# Reading a nanobody interface on the MTTase N-terminal domain

The target is the MTTase N-terminal domain of tRNA-2-methylthio-N(6)-dimethylallyladenosine synthase, a tRNA-modifying enzyme from Chlorobium luteolum. The binder is a nanobody (VHH) of 121 residues.

Target sequence: RRFYIQTFGCQMNEADSGIIARVLLDAGFRRADTEQDADVVLLNTCAVRENAVEKIAHLLEHLKGAKKRRKTLQVGVLGCVPQHQREEMFSRFPAIDFIAGPDSYRRLPSLIDDAAS

Starting nanobody sequence: QWQLVESGGGLVQAGGSLRLSCTASGFTISTAFMGWYRQTAGNEREWVALIDSGGSIRYADSVKGRFTISRDNAKNTVYLQMNSLKPEDTAVYYCTARRLRGGTPIGRNYWGQGTPVTVSS

In silico complex, binder last:
Amino acid sequence: RRFYIQTFGCQMNEADSGIIARVLLDAGFRRADTEQDADVVLLNTCAVRENAVEKIAHLLEHLKGAKKRRKTLQVGVLGCVPQHQREEMFSRFPAIDFIAGPDSYRRLPSLIDDAAS
Amino acid sequence: QWQLVESGGGLVQAGGSLRLSCTASGFTISTAFMGWYRQTAGNEREWVALIDSGGSIRYADSVKGRFTISRDNAKNTVYLQMNSLKPEDTAVYYCTARRLRGGTPIGRNYWGQGTPVTVSS
Repeated sequence: RRFYIQTFGCQMNEADSGIIARVLLDAGFRRADTEQDADVVLLNTCAVRENAVEKIAHLLEHLKGAKKRRKTLQVGVLGCVPQHQREEMFSRFPAIDFIAGPDSYRRLPSLIDDAAS
Repeated sequence: QWQLVESGGGLVQAGGSLRLSCTASGFTISTAFMGWYRQTAGNEREWVALIDSGGSIRYADSVKGRFTISRDNAKNTVYLQMNSLKPEDTAVYYCTARRLRGGTPIGRNYWGQGTPVTVSS
């Protein structure tokens, strides 16, 4: 399985993207060169910023269309997202298959498997 | 297989009320993230209400104070009580469910076939 990480904004998110990639590579995933080549697309956001959801909204609408053509495509949103905002995001964006914070990054391979069930 | 069947839609005058039902099979609604969406022709589905497995409830701003989501675990059914209906509430109403992992939604939405609601002026 191939993964693609889209990282938004902050220096801490770039460091987190490296950790995320290492976890997935160690679990037997491969990097995809583009979002179109990925089986799992990960949006690494700084969700405590109010406009982060609006920044990714266009991409989530695009990925909703892509999921219609690519039935196994999974979409995850990564970052510190408060519980209230998680429920709202799942309601607004059907394309999202899971949301995970830093405490869950080491469990991402199992999250991806569970979401595919 | 997870299945959702909506019922209770119909034609009602503005200011009137309807109660929609969503009966689930293949799973127990108390272990799922349940919600209602609506869709007008040519538009995307719009979120209306949710109820999580712990019973926490949220509404879209456009329906707050007028709509009430509830569930009856014995009947495995989620309801949407719609009061003070307006013509802009006209839509096909869909029930939805998501699985939970550790109390958090995971995976795709399951959808019912929808029940049409028309609010005339």

Numbering is sequential along each chain and follows no antibody scheme.

The site on the target is mostly helical. One stretch presents His84, Arg86, the acidic Glu87, the aromatic Phe90 and Ser91, and leads into loop residues Pro94, Ile96 and Asp97. Another presents Ser110, Leu111, Asp114 and Ala115. The nanobody meets this surface with its framework and its three binding loops, CDR1, CDR2 and CDR3.

Each mutant is compared with the working design, meaning the best sequence up to that point. All structures and binding outcomes here are predicted, and none is measured.

## 1. Phe33Tyr

The swap Phe33Tyr, in CDR1, gives a large predicted loss of affinity. Phe33 rests against the target's Glu87, whereas the mutant cannot be placed on the target with confidence. Tyrosine adds only a hydroxyl, which suggests that this spot has little tolerance for extra length or polarity. The starting sequence remains the working design.

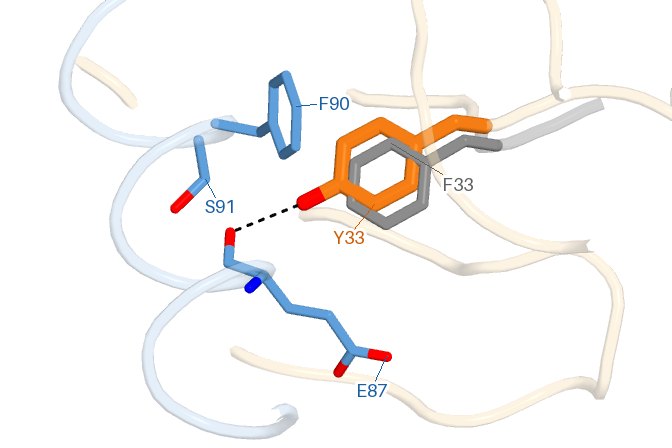
Phe33Tyr beside target Glu87, Phe90 and Ser91, with the old side chain in gray, the new one in orange and target residues in blue. These views use one predicted model apiece and draw its polar contacts as dashes; some don't hold up in repeat predictions, and the text doesn't count them.

## 2. Gly107Lys

In CDR3, Gly107Lys is expected to reduce affinity sharply. Gly107 forms a backbone-to-backbone hydrogen bond with the target's Asp97, and no reliable complex emerges with lysine. A positive charge near an aspartate may look attractive, but the close approach of the backbones probably depends on glycine's small size or flexibility. Glycine stays.

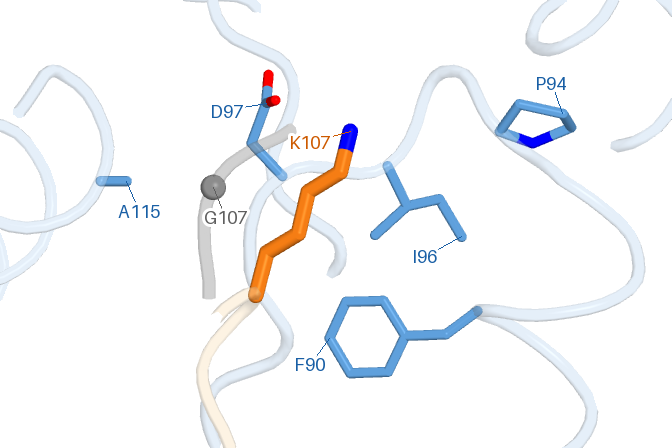
Gly107Lys with target Phe90, Pro94, Ile96, Asp97 and Ala115.

## 3. Thr104Val

A large predicted loss follows the CDR3 swap Thr104Val. Thr104 only grazes the target's Arg86 and Phe90, yet the valine mutant has no dependable binding mode. Such light contacts do not explain the result. Valine has nearly the same shape but lacks the hydroxyl, so that group may help to organize the loop.

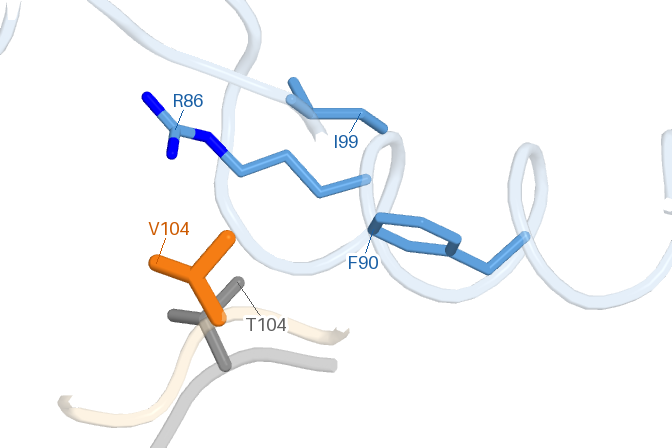
Thr104Val near target Arg86, Phe90 and Ile99.

## 4. Asp52Asn

Asp52Asn, in CDR2, is expected to enhance affinity. Asp52 holds a negative charge close to the target's Glu87. Asparagine is similar in size but neutral, and it both lies against Glu87 and hydrogen-bonds to it. The likely benefit is that a repulsion becomes an attraction.

CDR3 adjusts as well. Its Arg99 gains a salt bridge to target Asp114 and lets go of target Ser117, while its Arg101 loses close packing with Asp114. The mutant becomes the working design.

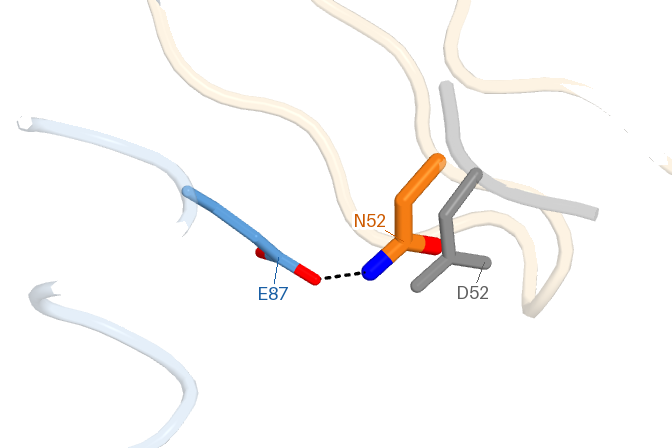
Asp52Asn next to target Glu87.

## 5. Arg99Ser

Shortening a CDR3 side chain with Arg99Ser brings a large predicted loss. Arg99 holds the target's Asp114 through a salt bridge and a hydrogen bond to its backbone. With serine, the modelled placement becomes uncertain. A short, neutral side chain presumably supplies neither the reach nor the charge needed here, and Arg99 is retained.

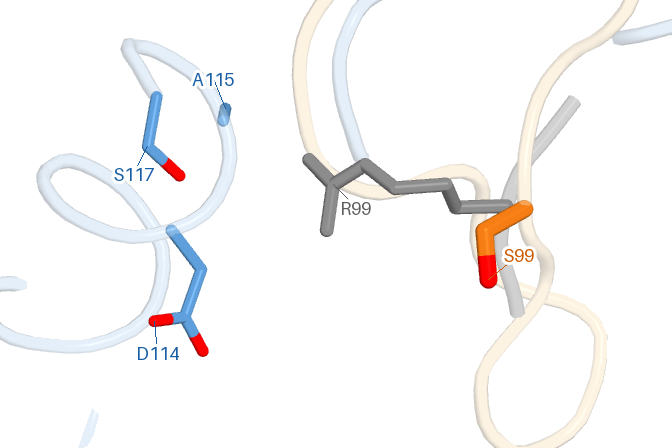
Arg99Ser with target Asp114, Ala115 and Ser117.

## 6. Ile57Thr

The CDR2 swap Ile57Thr yields a predicted gain. Neither residue makes a lasting contact with the target, so the interface offers no direct explanation. A smaller, more polar side chain might suit the local surface or conformation of the nanobody, but that is conjecture. The working design now carries both Asn52 and Thr57.

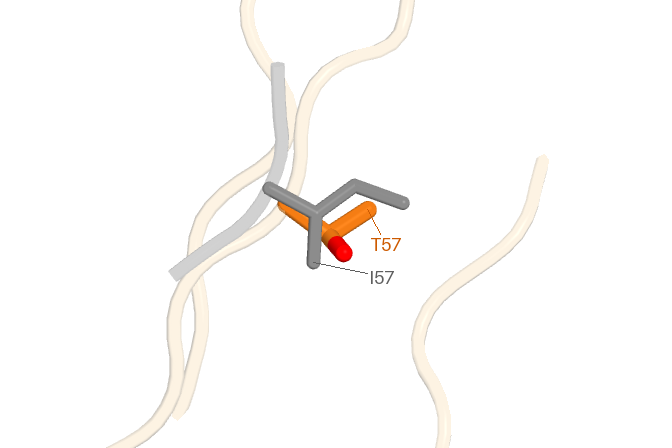
Ile57Thr, with no target residue near enough to be drawn.

## 7. Thr104Trp

Thr104Trp, in CDR3, is expected to reduce affinity greatly. Threonine lightly brushes the target's Gln83, Arg86 and Phe90, while tryptophan presses against all of them and Glu87 too. The nanobody's Arg58, Arg99 and Arg101 also pick up contacts.

However, its Asn52 no longer packs against Glu87, and Arg99 loses the salt bridge to target Asp114. The bulky ring may gain surface at the expense of better interactions and, like valine, it lacks the hydroxyl. Thr104 stays.

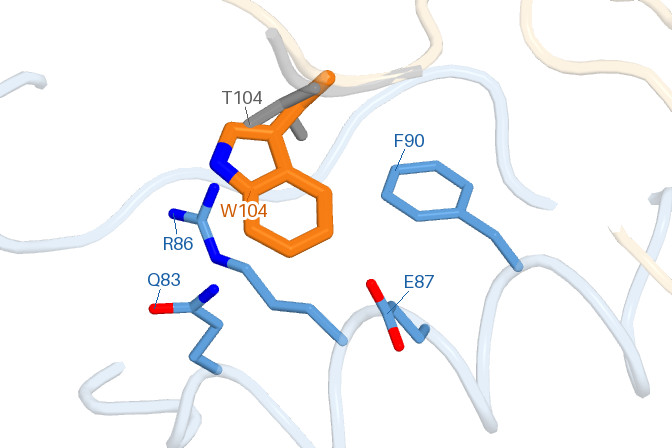
Thr104Trp among target Gln83, Arg86, Glu87 and Phe90.

## 8. Arg101Phe

For Arg101Phe, also in CDR3, the predicted loss is large. Although it sits near the target's positive Arg107, Arg101 forms a salt bridge with target Asp114, hydrogen-bonds to the backbone of Ser110 and lies along Leu111. Phenylalanine keeps only a glancing contact with Asp114, and the salt bridge from the nanobody's Arg99 disappears too. Pairing with Asp114 appears to outweigh the nearby like charge.

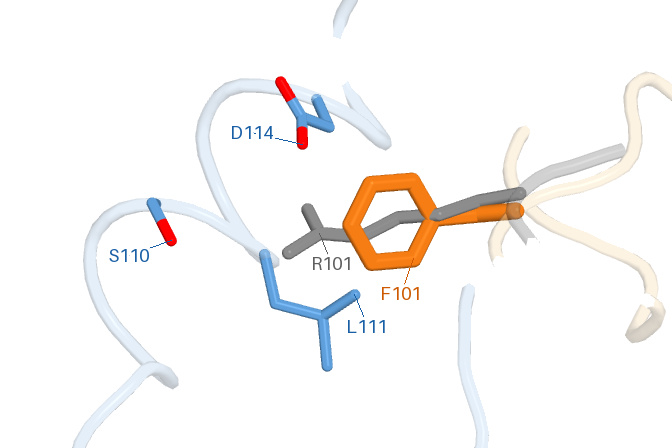
Arg101Phe beside target Ser110, Leu111 and Asp114.

## 9. Phe33Arg

In CDR1, Phe33Arg produces a large predicted loss. Phe33 lies against the target's Glu87, so arginine could in principle form a salt bridge, but the mutant settles into no convincing complex. Glutamate has a hydrocarbon stem as well as a charged tip, and a flat, nonpolar ring may fit against it better than a flexible cation does.

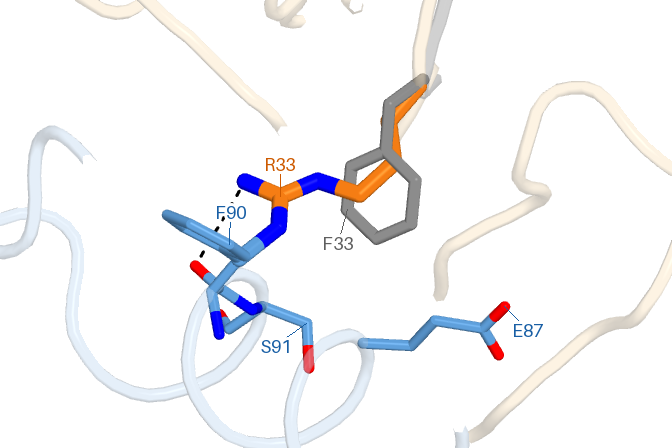
Phe33Arg with target Glu87, Phe90 and Ser91.

## 10. Phe33Tyr

Made this time alongside Asn52 and Thr57, Phe33Tyr is again expected to reduce affinity sharply. There is now a complex to inspect: tyrosine keeps the packing against target Glu87 and adds a hydrogen bond to it, while the nanobody's Arg58 and Arg101 gain packing contacts.

Meanwhile, its Asn52 loses packing with Glu87, and its Arg98 loses a hydrogen bond to the backbone of target Phe90. Accommodating the hydroxyl seems to disturb other interactions. Phenylalanine is kept.

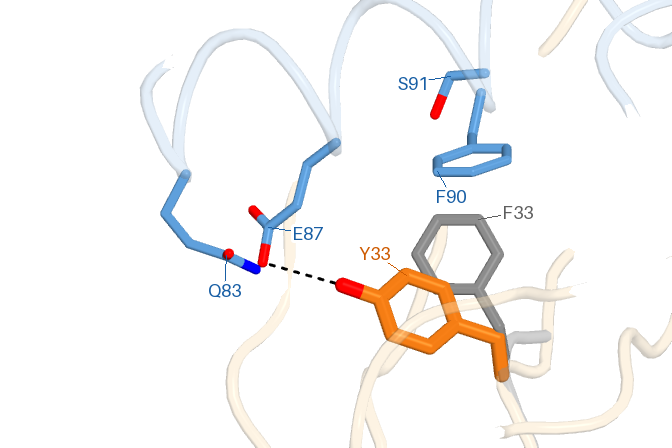
Phe33Tyr among target Gln83, Glu87, Phe90 and Ser91.

## 11. Pro105Ile

The CDR3 mutant Pro105Ile shows a large predicted loss. Pro105 sits against the target's Phe90, and with isoleucine no trustworthy arrangement of the two proteins is found. Both side chains are nonpolar, so hydrophobicity alone seems insufficient. Proline's compact ring restricts the backbone and may hold the loop in a shape that fits the site.

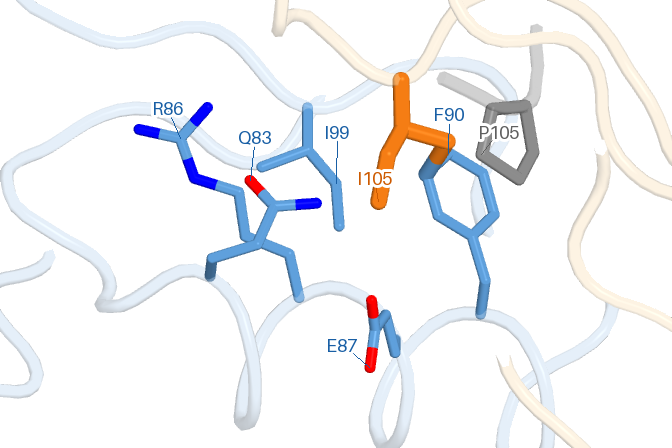
Pro105Ile with target Gln83, Arg86, Glu87, Phe90 and Ile99.

## 12. Arg58Ile

Arg58Ile, in CDR2, is expected to reduce affinity. In the working design, Arg58 only skims the target's His84, Glu87 and Glu88. Isoleucine retains a faint contact with His84 alone, and the nanobody's Arg101 gains packing against target Asp114. Charges attract at a distance, so arginine may benefit from the glutamates without forming a steady salt bridge.

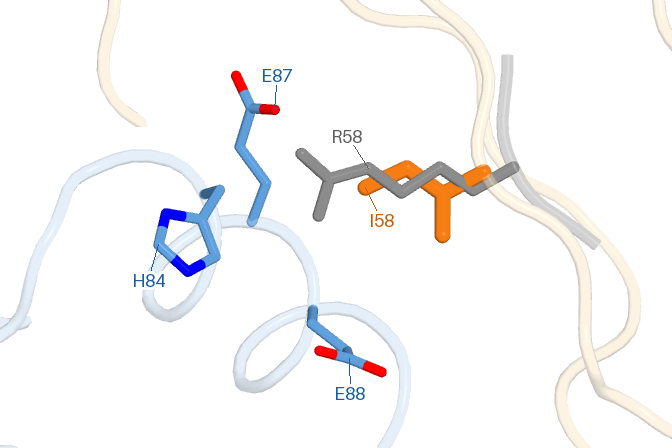
Arg58Ile near target His84, Glu87 and Glu88.

## 13. Thr104Leu

With Thr104Leu in CDR3, the result is a predicted loss. Leucine trades threonine's light contacts with target Gln83, Arg86 and Phe90 for firmer packing against Arg86. Valine, leucine and tryptophan differ widely in size, yet each falls short of threonine. Their shared lack of a hydroxyl is a plausible reason, although no contact with the target establishes it.

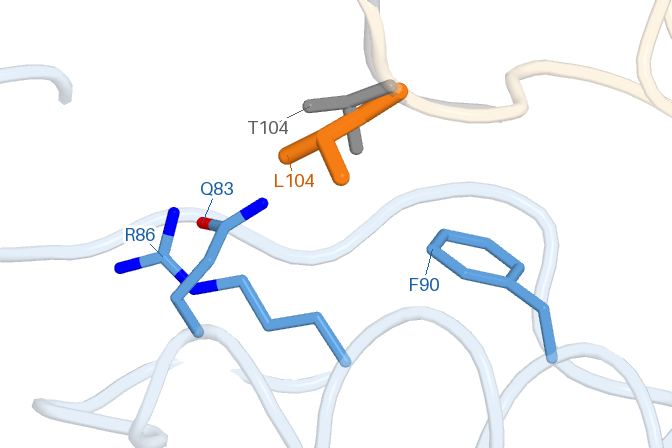
Thr104Leu beside target Gln83, Arg86 and Phe90.

## 14. Arg58Tyr

Placing an aromatic ring in CDR2 through Arg58Tyr leads to a predicted loss. Of arginine's loose contacts with target His84, Glu87 and Glu88, tyrosine preserves only the one with Glu87. The nanobody's Phe33 gains packing with target Phe90, and its Arg101 is no longer close to target Arg107, but these changes do not compensate. As with isoleucine, the missing positive charge is the likely cost.

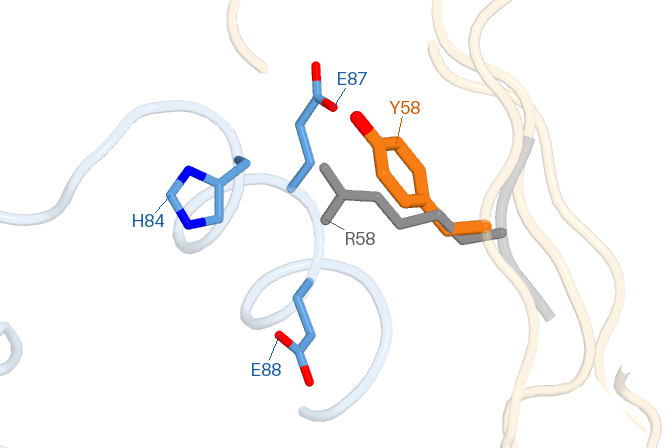
Arg58Tyr with target His84, Glu87 and Glu88.

## 15. Asn52Arg

The CDR2 swap Asn52Arg is expected to reduce affinity. Arginine still lies against the target's Glu87 and replaces asparagine's hydrogen bond with a salt bridge, while the nanobody's Arg101 gains packing with target Asp114. These contacts look favorable and do not account for the outcome. Perhaps confining a long, charged side chain and stripping away its water costs more than the bridge returns. Asn52 stays.

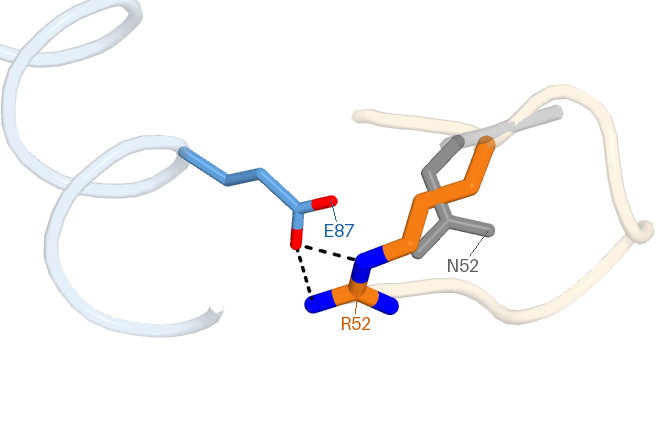
Asn52Arg next to target Glu87.

## 16. Arg98Gly

Removing a CDR3 side chain with Arg98Gly causes a large predicted loss. Arg98 hydrogen-bonds to the backbone of target Phe90, Pro94 and Ile96 and also leans on Phe90. Glycine makes no persistent contact, and the nanobody shifts on the target.

In the new position, its Asn52 loses hold of target Glu87, and its Tyr37 switches its hydrogen bond from the backbone of target Ser91 to that of Phe90. New contacts, from nanobody Phe33 to target Phe90 and from nanobody Gly42 to target Lys68, do not make up the difference. Arg98 appears to fix the alignment of the wider interface and is retained.

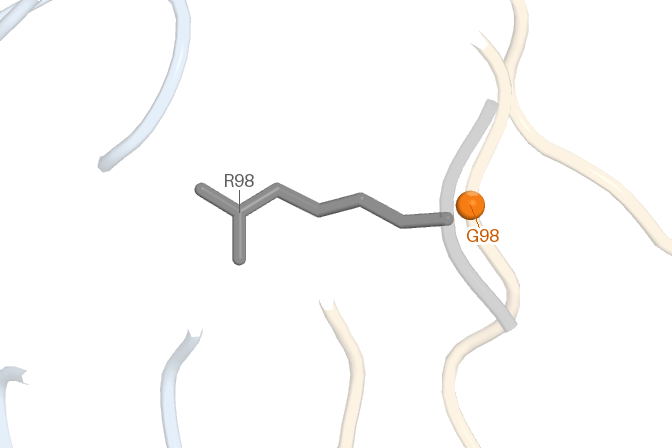
Arg98Gly, with the old binder laid onto the new pose and no target residue near enough to be drawn.

## The resulting design

The best design overall carries Asp52Asn and Ile57Thr. Together they give a large predicted gain over the starting nanobody, and the interface is modelled with confidence.

Final nanobody sequence: QWQLVESGGGLVQAGGSLRLSCTASGFTISTAFMGWYRQTAGNEREWVALINSGGSTRYADSVKGRFTISRDNAKNTVYLQMNSLKPEDTAVYYCTARRLRGGTPIGRNYWGQGTPVTVSS

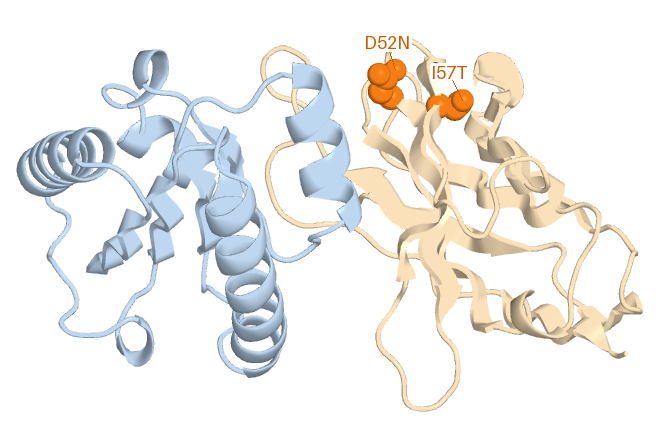
The whole final complex, with the target in pale blue, the nanobody in pale orange and its changed side chains, Asn52 and Thr57, as orange spheres.

## What this target wants from a binder

The predictions favor a CDR3 anchored by arginines: Arg98 for the target backbone at Phe90, Pro94 and Ile96, and Arg99 and Arg101 for target Asp114. They also favor compact residues further along that loop, namely a hydroxyl-bearing Thr104, a rigid Pro105 against target Phe90, and Gly107 where the backbone meets target Asp97.

Around target Glu87, the preferred nanobody residues are a nonpolar ring at position 33, a small neutral amide at 52 and a positive side chain at 58. Threonine is favored over isoleucine at 57, for reasons the contacts leave open.

Other modelled contacts are untested by any swap. The framework's Tyr37 and Trp47 meet target Ser91, its Glu44 pairs with target Lys64 and Lys68, and Ile106 of CDR3 covers target Leu111, Asp114 and Ala115.

The predictions argue against a charged residue at nanobody position 52, a longer or more polar group at 33, hydrophobic replacements at 104, and giving up Pro105, Gly107 or the interface arginines. An added hydrogen bond, salt bridge or patch of packing can accompany a predicted loss, so each is best judged together with what happens across the rest of the interface.